Variants of an antibody Fv against a helix-turn-helix protein

The target was a helix-turn-helix domain-containing protein from Enterobacteriaceae.

Target sequence: MRDLDPVLITRADIQNMLGGISRTTFYRMRQRWKREGTPFPEPVNDIMPPKGGTLYRHKEVMAFFKAKGYL

Starting Fv, numbered sequentially along each chain: VH: QLQLQESGPGLVKPSETLTLTCTVSGGSISRIVDRWVWIRQPPGKGLEWIGHIYALGGTGYNPSLKSRVTVSVDTSKNQFSLKLNSVAATDTALYYCARDDTYKSIFGHDIWGQGTLVTVSS VL: QSALTQPASVSGSPGQSITISCTGTSSNIGGYNYVSWYQQHPGKAPELMIYKVSNRPSGVSDRFSGSKSGNTASLTISGLQAEDEADYYCSSGVGYSLTVFGGGTKLTVL

The two are predicted to dock like this:
Amino acid sequence: MRDLDPVLITRADIQNMLGGISRTTFYRMRQRWKREGTPFPEPVNDIMPPKGGTLYRHKEVMAFFKAKGYL
Amino acid sequence: QLQLQESGPGLVKPSETLTLTCTVSGGSISRIVDRWVWIRQPPGKGLEWIGHIYALGGTGYNPSLKSRVTVSVDTSKNQFSLKLNSVAATDTALYYCARDDTYKSIFGHDIWGQGTLVTVSS
Amino acid sequence: QSALTQPASVSGSPGQSITISCTGTSSNIGGYNYVSWYQQHPGKAPELMIYKVSNRPSGVSDRFSGSKSGNTASLTISGLQAEDEADYYCSSGVGYSLTVFGGGTKLTVL
Repeated sequence: MRDLDPVLITRADIQNMLGGISRTTFYRMRQRWKREGTPFPEPVNDIMPPKGGTLYRHKEVMAFFKAKGYL
Repeated sequence: QLQLQESGPGLVKPSETLTLTCTVSGGSISRIVDRWVWIRQPPGKGLEWIGHIYALGGTGYNPSLKSRVTVSVDTSKNQFSLKLNSVAATDTALYYCARDDTYKSIFGHDIWGQGTLVTVSS
Repeated sequence: QSALTQPASVSGSPGQSITISCTGTSSNIGGYNYVSWYQQHPGKAPELMIYKVSNRPSGVSDRFSGSKSGNTASLTISGLQAEDEADYYCSSGVGYSLTVFGGGTKLTVL
């Protein structure tokens, strides 16, 4: 049975996890990861993000961090 | 198993700064996804979230306290700390540290310290 | 006033089921699935009983269940036992960066 209410996490919260980095720094990190062949997860396709910015699926972000050895 | 222990003064004078430290044992504070949290409870009252910090230093604070509060982390000592400036009698409370394991959940504080009572009195 | 509204007290007899409500807004409970419930016995730290609305941590009895509808979350305790007598707090995320607590509910087992 698929979870129909996935947990979402904002860009701002991800930036905090990574040390309070700027939006620009996070963009540059995502570009680097893409060039390395390990792209950061795609955002939830986004019509109107809530306050705190673009949304990501928590499960995908955690899997990415695990694969990178950050966990 | 992971354990948290608060330490600091039990008595602080009005207008001074309260500093508390939470020591993490039986595990590491270094996971970048975990949030290390301060929560307080005035005697006979409910719980109030103060703020949190990630291992790499990103923070979030209760807006009603934000102007007076700083949370910090020292991963080399496996500790995180609370600084609350300009304390008043209304800051008298039992202060807890806690972990929010965001790998498993978000906003689920799964491990708590025992709490340390801080009294603000002249 | 707490950001989340809970009844000040509820009571029940052993073996009954009881429900504790927790009402917020679309900015917290209604908009997100970040509801948690904590049990606090006198003189003890709170213990996480429910997270993400309805999930139980390992070691928490299946007598405890959680749900939400609209802006109201609920904790249900079935088969009420004397040790369930405690204070219960709900909490919710406000967006993804802030936490708010309910005012707490004293459960008395008669």

All structures and effects on binding were predicted by modelling and scoring the complexes, and none was measured.

The first variant changed heavy Tyr54, which lay against target Asn16 and Met17 from CDR-H2, to Glu. It ranked far worse than the starting design and could not be placed reliably on the target. A carboxylate probably replaced the ring poorly beside the nonpolar methionine.

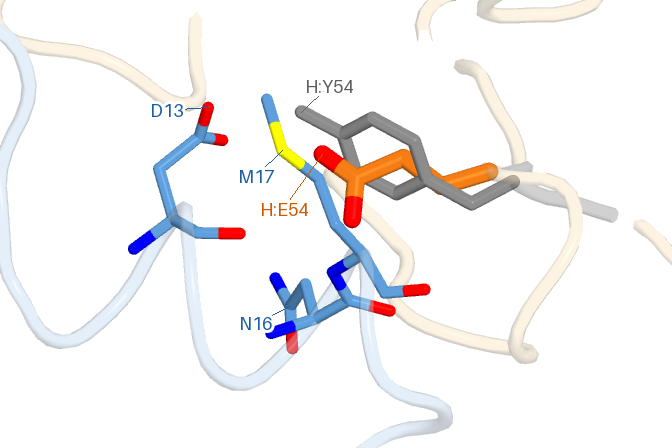
Heavy Tyr54 (gray) to Glu (orange), overlaid on the starting pose, with target Asp13, Asn16 and Met17 (blue). Here and below, any dashes link polar atoms that lie close in one sampled model; the text goes by what most predictions agree on, which may be fewer bonds.

Heavy Tyr54 to Asn was next paired with heavy Ile32 to Met, at a CDR-H1 position touching target Tyr70. The predicted effect was strongly negative. No dependable complex emerged; loss of the ring may have contributed, but the mutations were not separated.

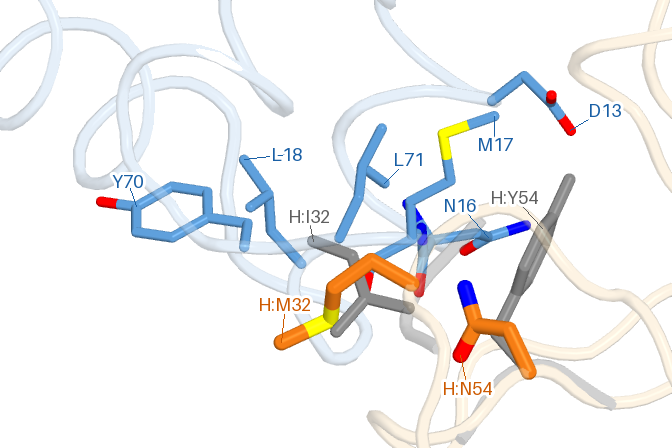
Heavy Ile32 to Met and Tyr54 to Asn, overlaid near target Asn16, Met17 and Tyr70.

In CDR-L1, light Tyr32 to Met was combined with light Tyr34 to Trp. The former tyrosine had no consistent contact, while the latter touched target Val7 and hydrogen-bonded to the Leu8 backbone. The variant ranked about level with the start and was not kept. Light Met32 reached target Pro6, Leu8 and Ile47, and light Trp34 met Val7 and His58 without the hydrogen bond. Heavy Tyr54 gained target Asp13, and light Tyr96 lost Ile9. Gains and losses may have cancelled.

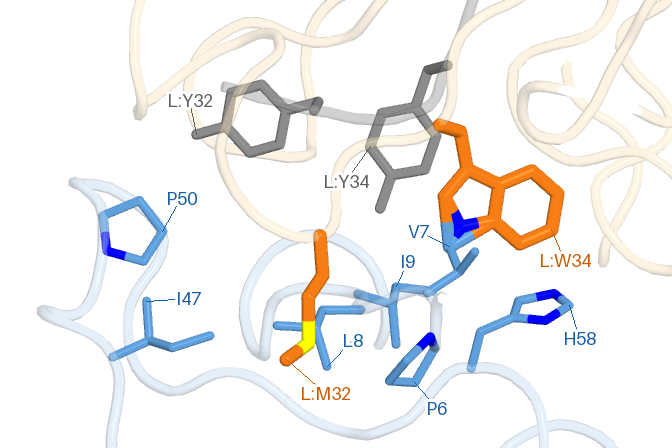
Light Tyr32 to Met and Tyr34 to Trp, with target Pro6, Val7, Leu8, Ile47 and His58.

Light Tyr34, the partner of target Val7 and Leu8, was then mutated alone to Arg. This was a far poorer predicted binder, with an uncertain pose. A flexible cation presumably suited this nonpolar patch less than an aromatic ring did.

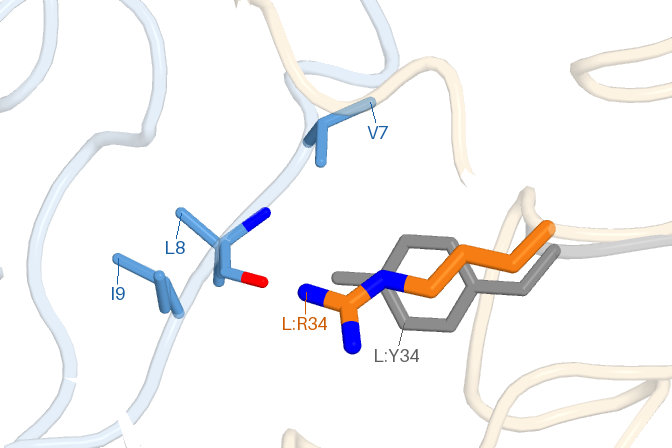
Light Tyr34 to Arg, overlaid near target Val7, Leu8 and Ile9.

Heavy Tyr54 to Phe removed only the hydroxyl from the ring beside target Asn16 and Met17. The variant greatly underperformed the start in silico and gave no reliable pose. The hydroxyl therefore seemed to matter, although the starting contacts did not explain why.

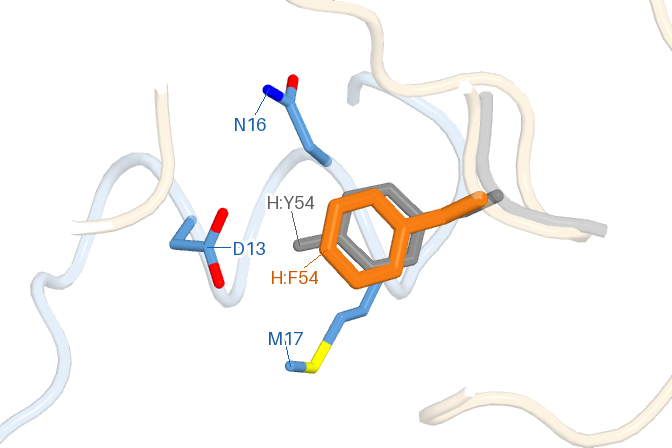
Heavy Tyr54 to Phe, overlaid near target Asp13, Asn16 and Met17.

Heavy Ile32 to Val, beside target Tyr70, accompanied heavy Thr102 to Ile, at a CDR-H3 position making a backbone hydrogen bond to target His58. The pair was far inferior by the score. Its placement was unresolved, and neither mutation could be blamed individually.

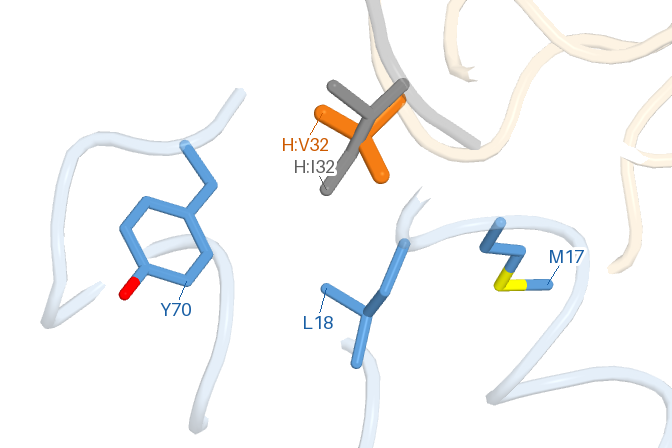
Heavy Ile32 to Val, overlaid near target Met17, Leu18 and Tyr70.

Heavy Tyr103 in CDR-H3, which rested on target Met62 and Leu71, was changed to Asp. The variant ranked far worse, with no trustworthy complex. A short, charged side chain probably could not cover these hydrophobic residues.

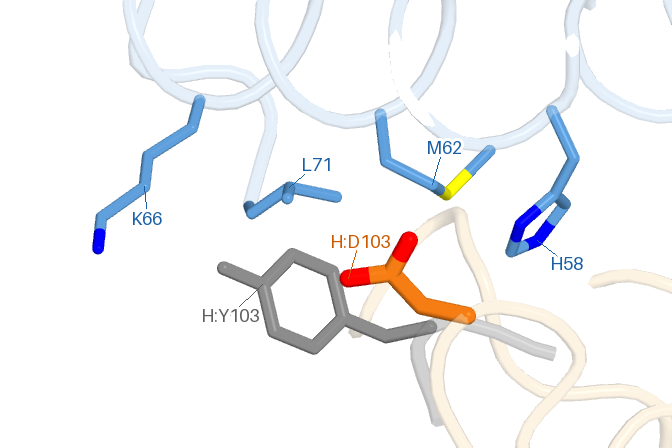
Heavy Tyr103 to Asp, overlaid near target Met62, Lys66 and Leu71.

Heavy Tyr54 to Thr and light Tyr34 to Trp together altered the rings facing target Met17 and Val7, respectively. A much poorer predicted binder resulted, without a settled pose. Since light Trp34 had been tolerated in another pairing, heavy Thr54 was the likelier cause.

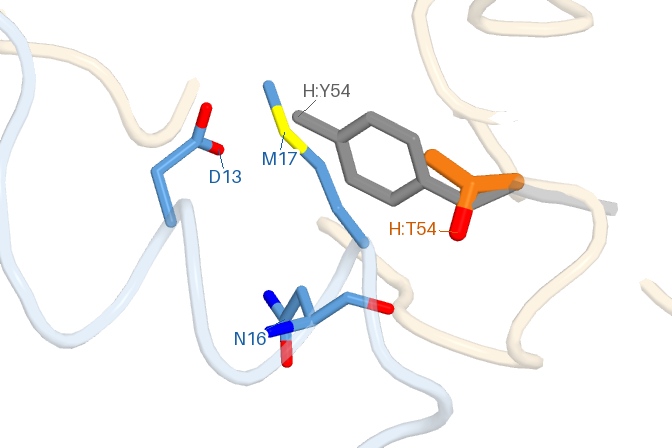
Heavy Tyr54 to Thr, overlaid near target Asp13, Asn16 and Met17.

Light Tyr96 in CDR-L3, which contacted target Leu8, Ile9, Thr10 and Leu55, became Leu. The predicted effect was roughly neutral, and the start remained the running best. The leucine retained only target Ile9, while heavy Arg31 gained Leu71. The ring's broader coverage appeared dispensable in this background.

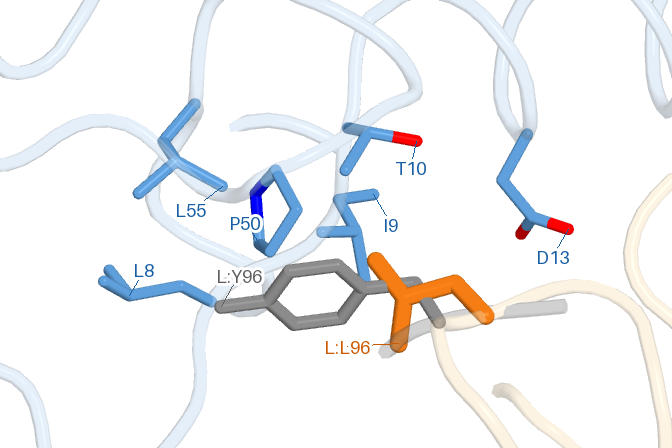
Light Tyr96 to Leu, with target Leu8, Ile9, Thr10 and Leu55.

Heavy Leu56 to Gly, at the CDR-H2 contact with target Leu18, was combined with heavy Tyr103 to Asp, facing Met62 and Leu71. The variant underperformed badly in silico, and its orientation was uncertain. Heavy Asp103 alone had done likewise, so the effect of glycine remained unknown.

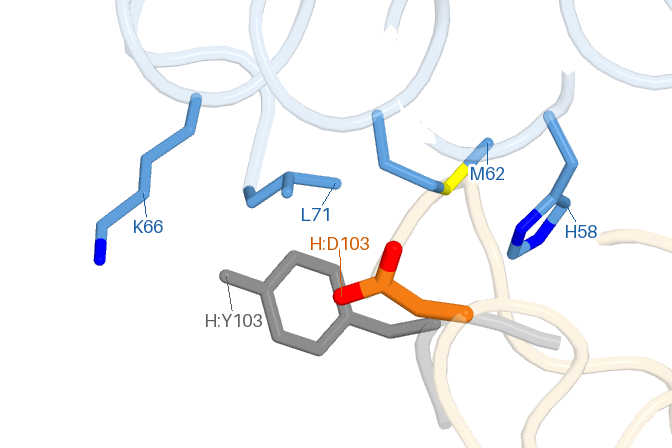
Heavy Tyr103 to Asp, overlaid near target His58, Met62, Lys66 and Leu71.

Heavy Thr59 in CDR-H2, which made a backbone hydrogen bond to target Asn16, was mutated to Tyr. By the score, this was far inferior to the start. No reliable pose was obtained; the bulky ring may have prevented the close approach that the bond required.

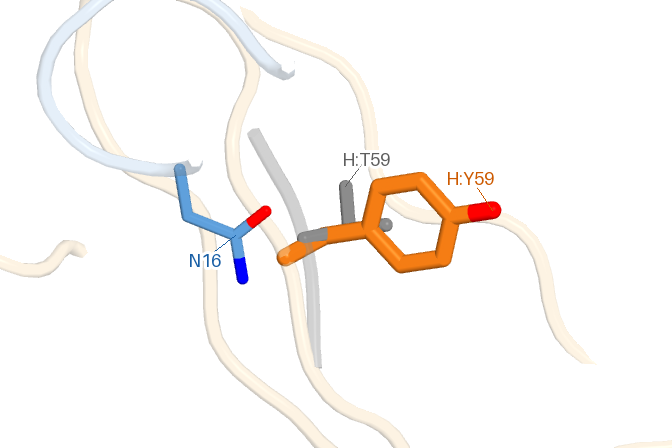
Heavy Thr59 to Tyr, overlaid near target Asn16.

Heavy Leu56 to Phe enlarged the side chain touching target Leu18. The predicted effect was sharply negative, and the complex was poorly defined. As both side chains are hydrophobic, size or shape was probably responsible.

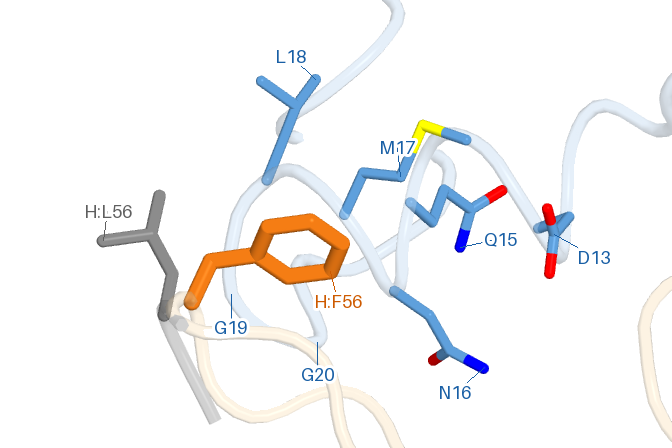
Heavy Leu56 to Phe, overlaid near target Asn16, Met17, Leu18 and Gly19.

Light Val94 to Ala, at a position without lasting contact, was paired with light Tyr96 to Phe, facing target Leu8 to Thr10 and Leu55. The ranking was essentially unchanged, and neither was retained. Light Ala94 likewise made no lasting contact, and light Phe96 touched target Ile9 and Asp13, again suggesting a tolerant position.

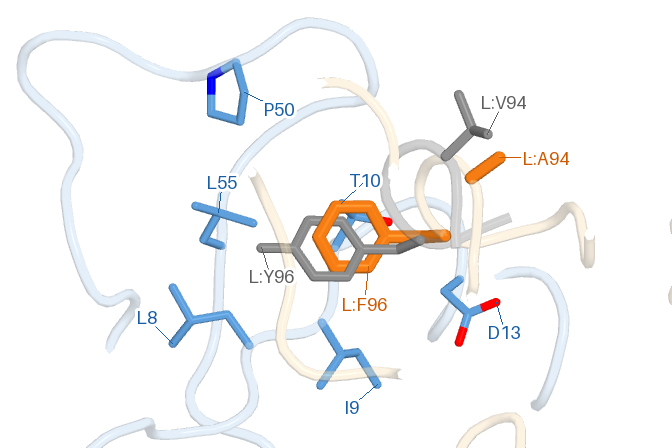
Light Val94 to Ala and Tyr96 to Phe, with target Leu8, Ile9, Thr10 and Asp13.

Heavy Gly60 to Ser, at a CDR-H2 position with no persistent contact, was combined with heavy Thr102 to Leu, at the backbone hydrogen bond to target His58. This variant was a far better predicted binder and became the running best. Heavy Ser60 formed no persistent contact, and heavy Leu102 kept the bond. Heavy Phe107 replaced heavy Ile106 against target Val7 and His58, and light Tyr96 gained a hydrogen bond to that histidine. CDR-H3 may have settled into a better fit, although neither mutation could be credited alone.

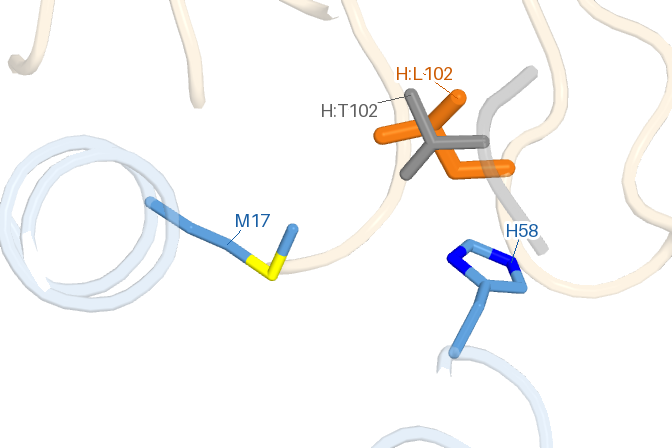
Heavy Thr102 to Leu, with target Met17 and His58.

On that background, heavy Ser105 in CDR-H3, which hydrogen-bonded to target His58, was changed to Glu. The variant outperformed the running best in silico and replaced it. Heavy Glu105 lost the bond but lay against target Val7, His58 and Lys59. Heavy Ile32 gained a backbone-to-backbone hydrogen bond with target Tyr70, light Tyr96 reached Met17, and heavy Phe107 lost His58. Greater reach and a negative charge near the lysine plausibly helped, although no salt bridge was seen.

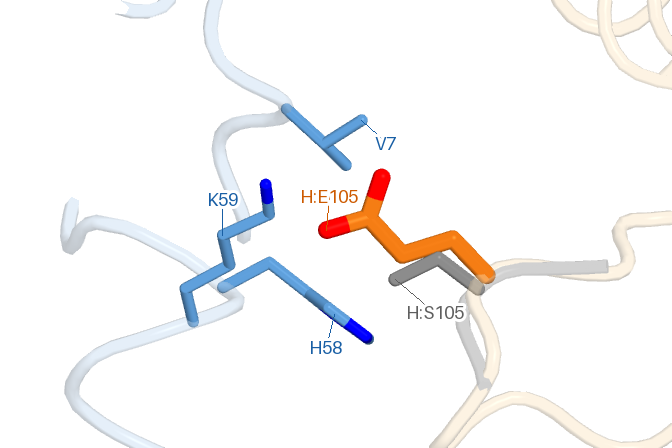
Heavy Ser105 to Glu, with target Val7, His58 and Lys59.

Heavy Leu56, still against target Leu18, was mutated to Thr. This ranked far worse than the running best and lacked a dependable pose. Together with the Phe result, this suggested that the site favored both leucine's shape and its nonpolar character.

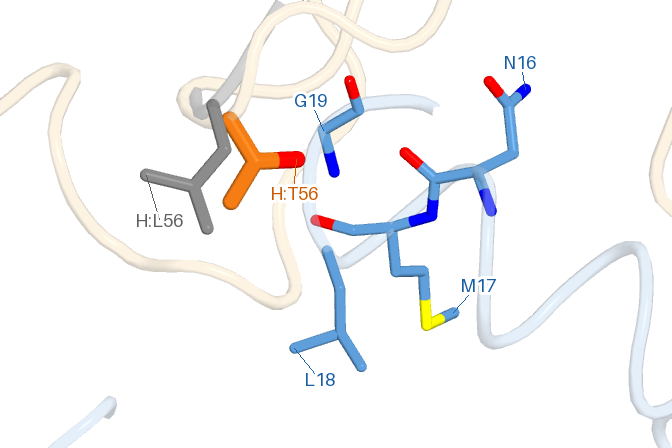
Heavy Leu56 to Thr, overlaid on the running best's pose near target Asn16, Met17, Leu18 and Gly19.

The best design overall carried heavy Gly60 to Ser, Thr102 to Leu and Ser105 to Glu. It ranked far better than the start, and its interface was predicted with confidence.

Final sequence: VH: QLQLQESGPGLVKPSETLTLTCTVSGGSISRIVDRWVWIRQPPGKGLEWIGHIYALGGTSYNPSLKSRVTVSVDTSKNQFSLKLNSVAATDTALYYCARDDLYKEIFGHDIWGQGTLVTVSS VL: QSALTQPASVSGSPGQSITISCTGTSSNIGGYNYVSWYQQHPGKAPELMIYKVSNRPSGVSDRFSGSKSGNTASLTISGLQAEDEADYYCSSGVGYSLTVFGGGTKLTVL

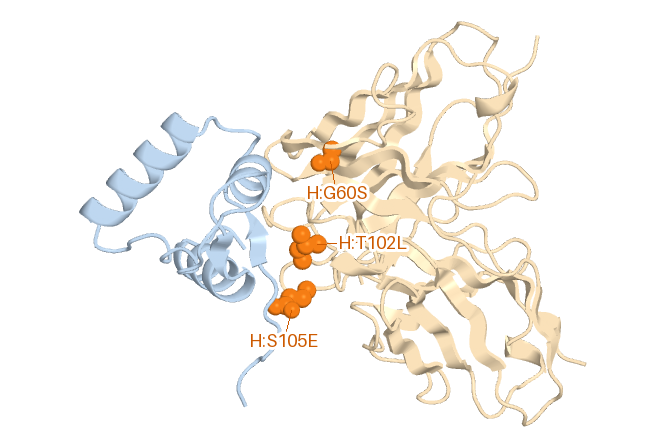
The final complex, with the target pale blue, the binder pale orange and side chains differing from the start as orange spheres.

The predictions favored a binder that covered the target's nonpolar surface with closely fitted side chains. Heavy Ile32 and Val33 together covered target Met17, Met62, Phe65, Tyr70 and Leu71, although neither was varied alone. Tyrosine was preferred at heavy 54, against target Asn16 and Met17, and at heavy 103, which in the final model touched target Met62 and Leu71 and hydrogen-bonded to Lys66. Leucine suited heavy 56, against target Leu18, and threonine suited heavy 59, beside Asn16. The predicted gains came from heavy Leu102 with Ser60 as a pair, and from heavy Glu105 near target Val7, His58 and Lys59.

In the light chain, position 34 appeared to favor an aromatic ring against target Val7, while position 96 accepted Leu or Phe in the starting background. The predictions argued against Asp at heavy 103, Arg at light 34, Tyr at heavy 59, Phe or Thr at heavy 56, and every tested replacement of heavy Tyr54, even Phe.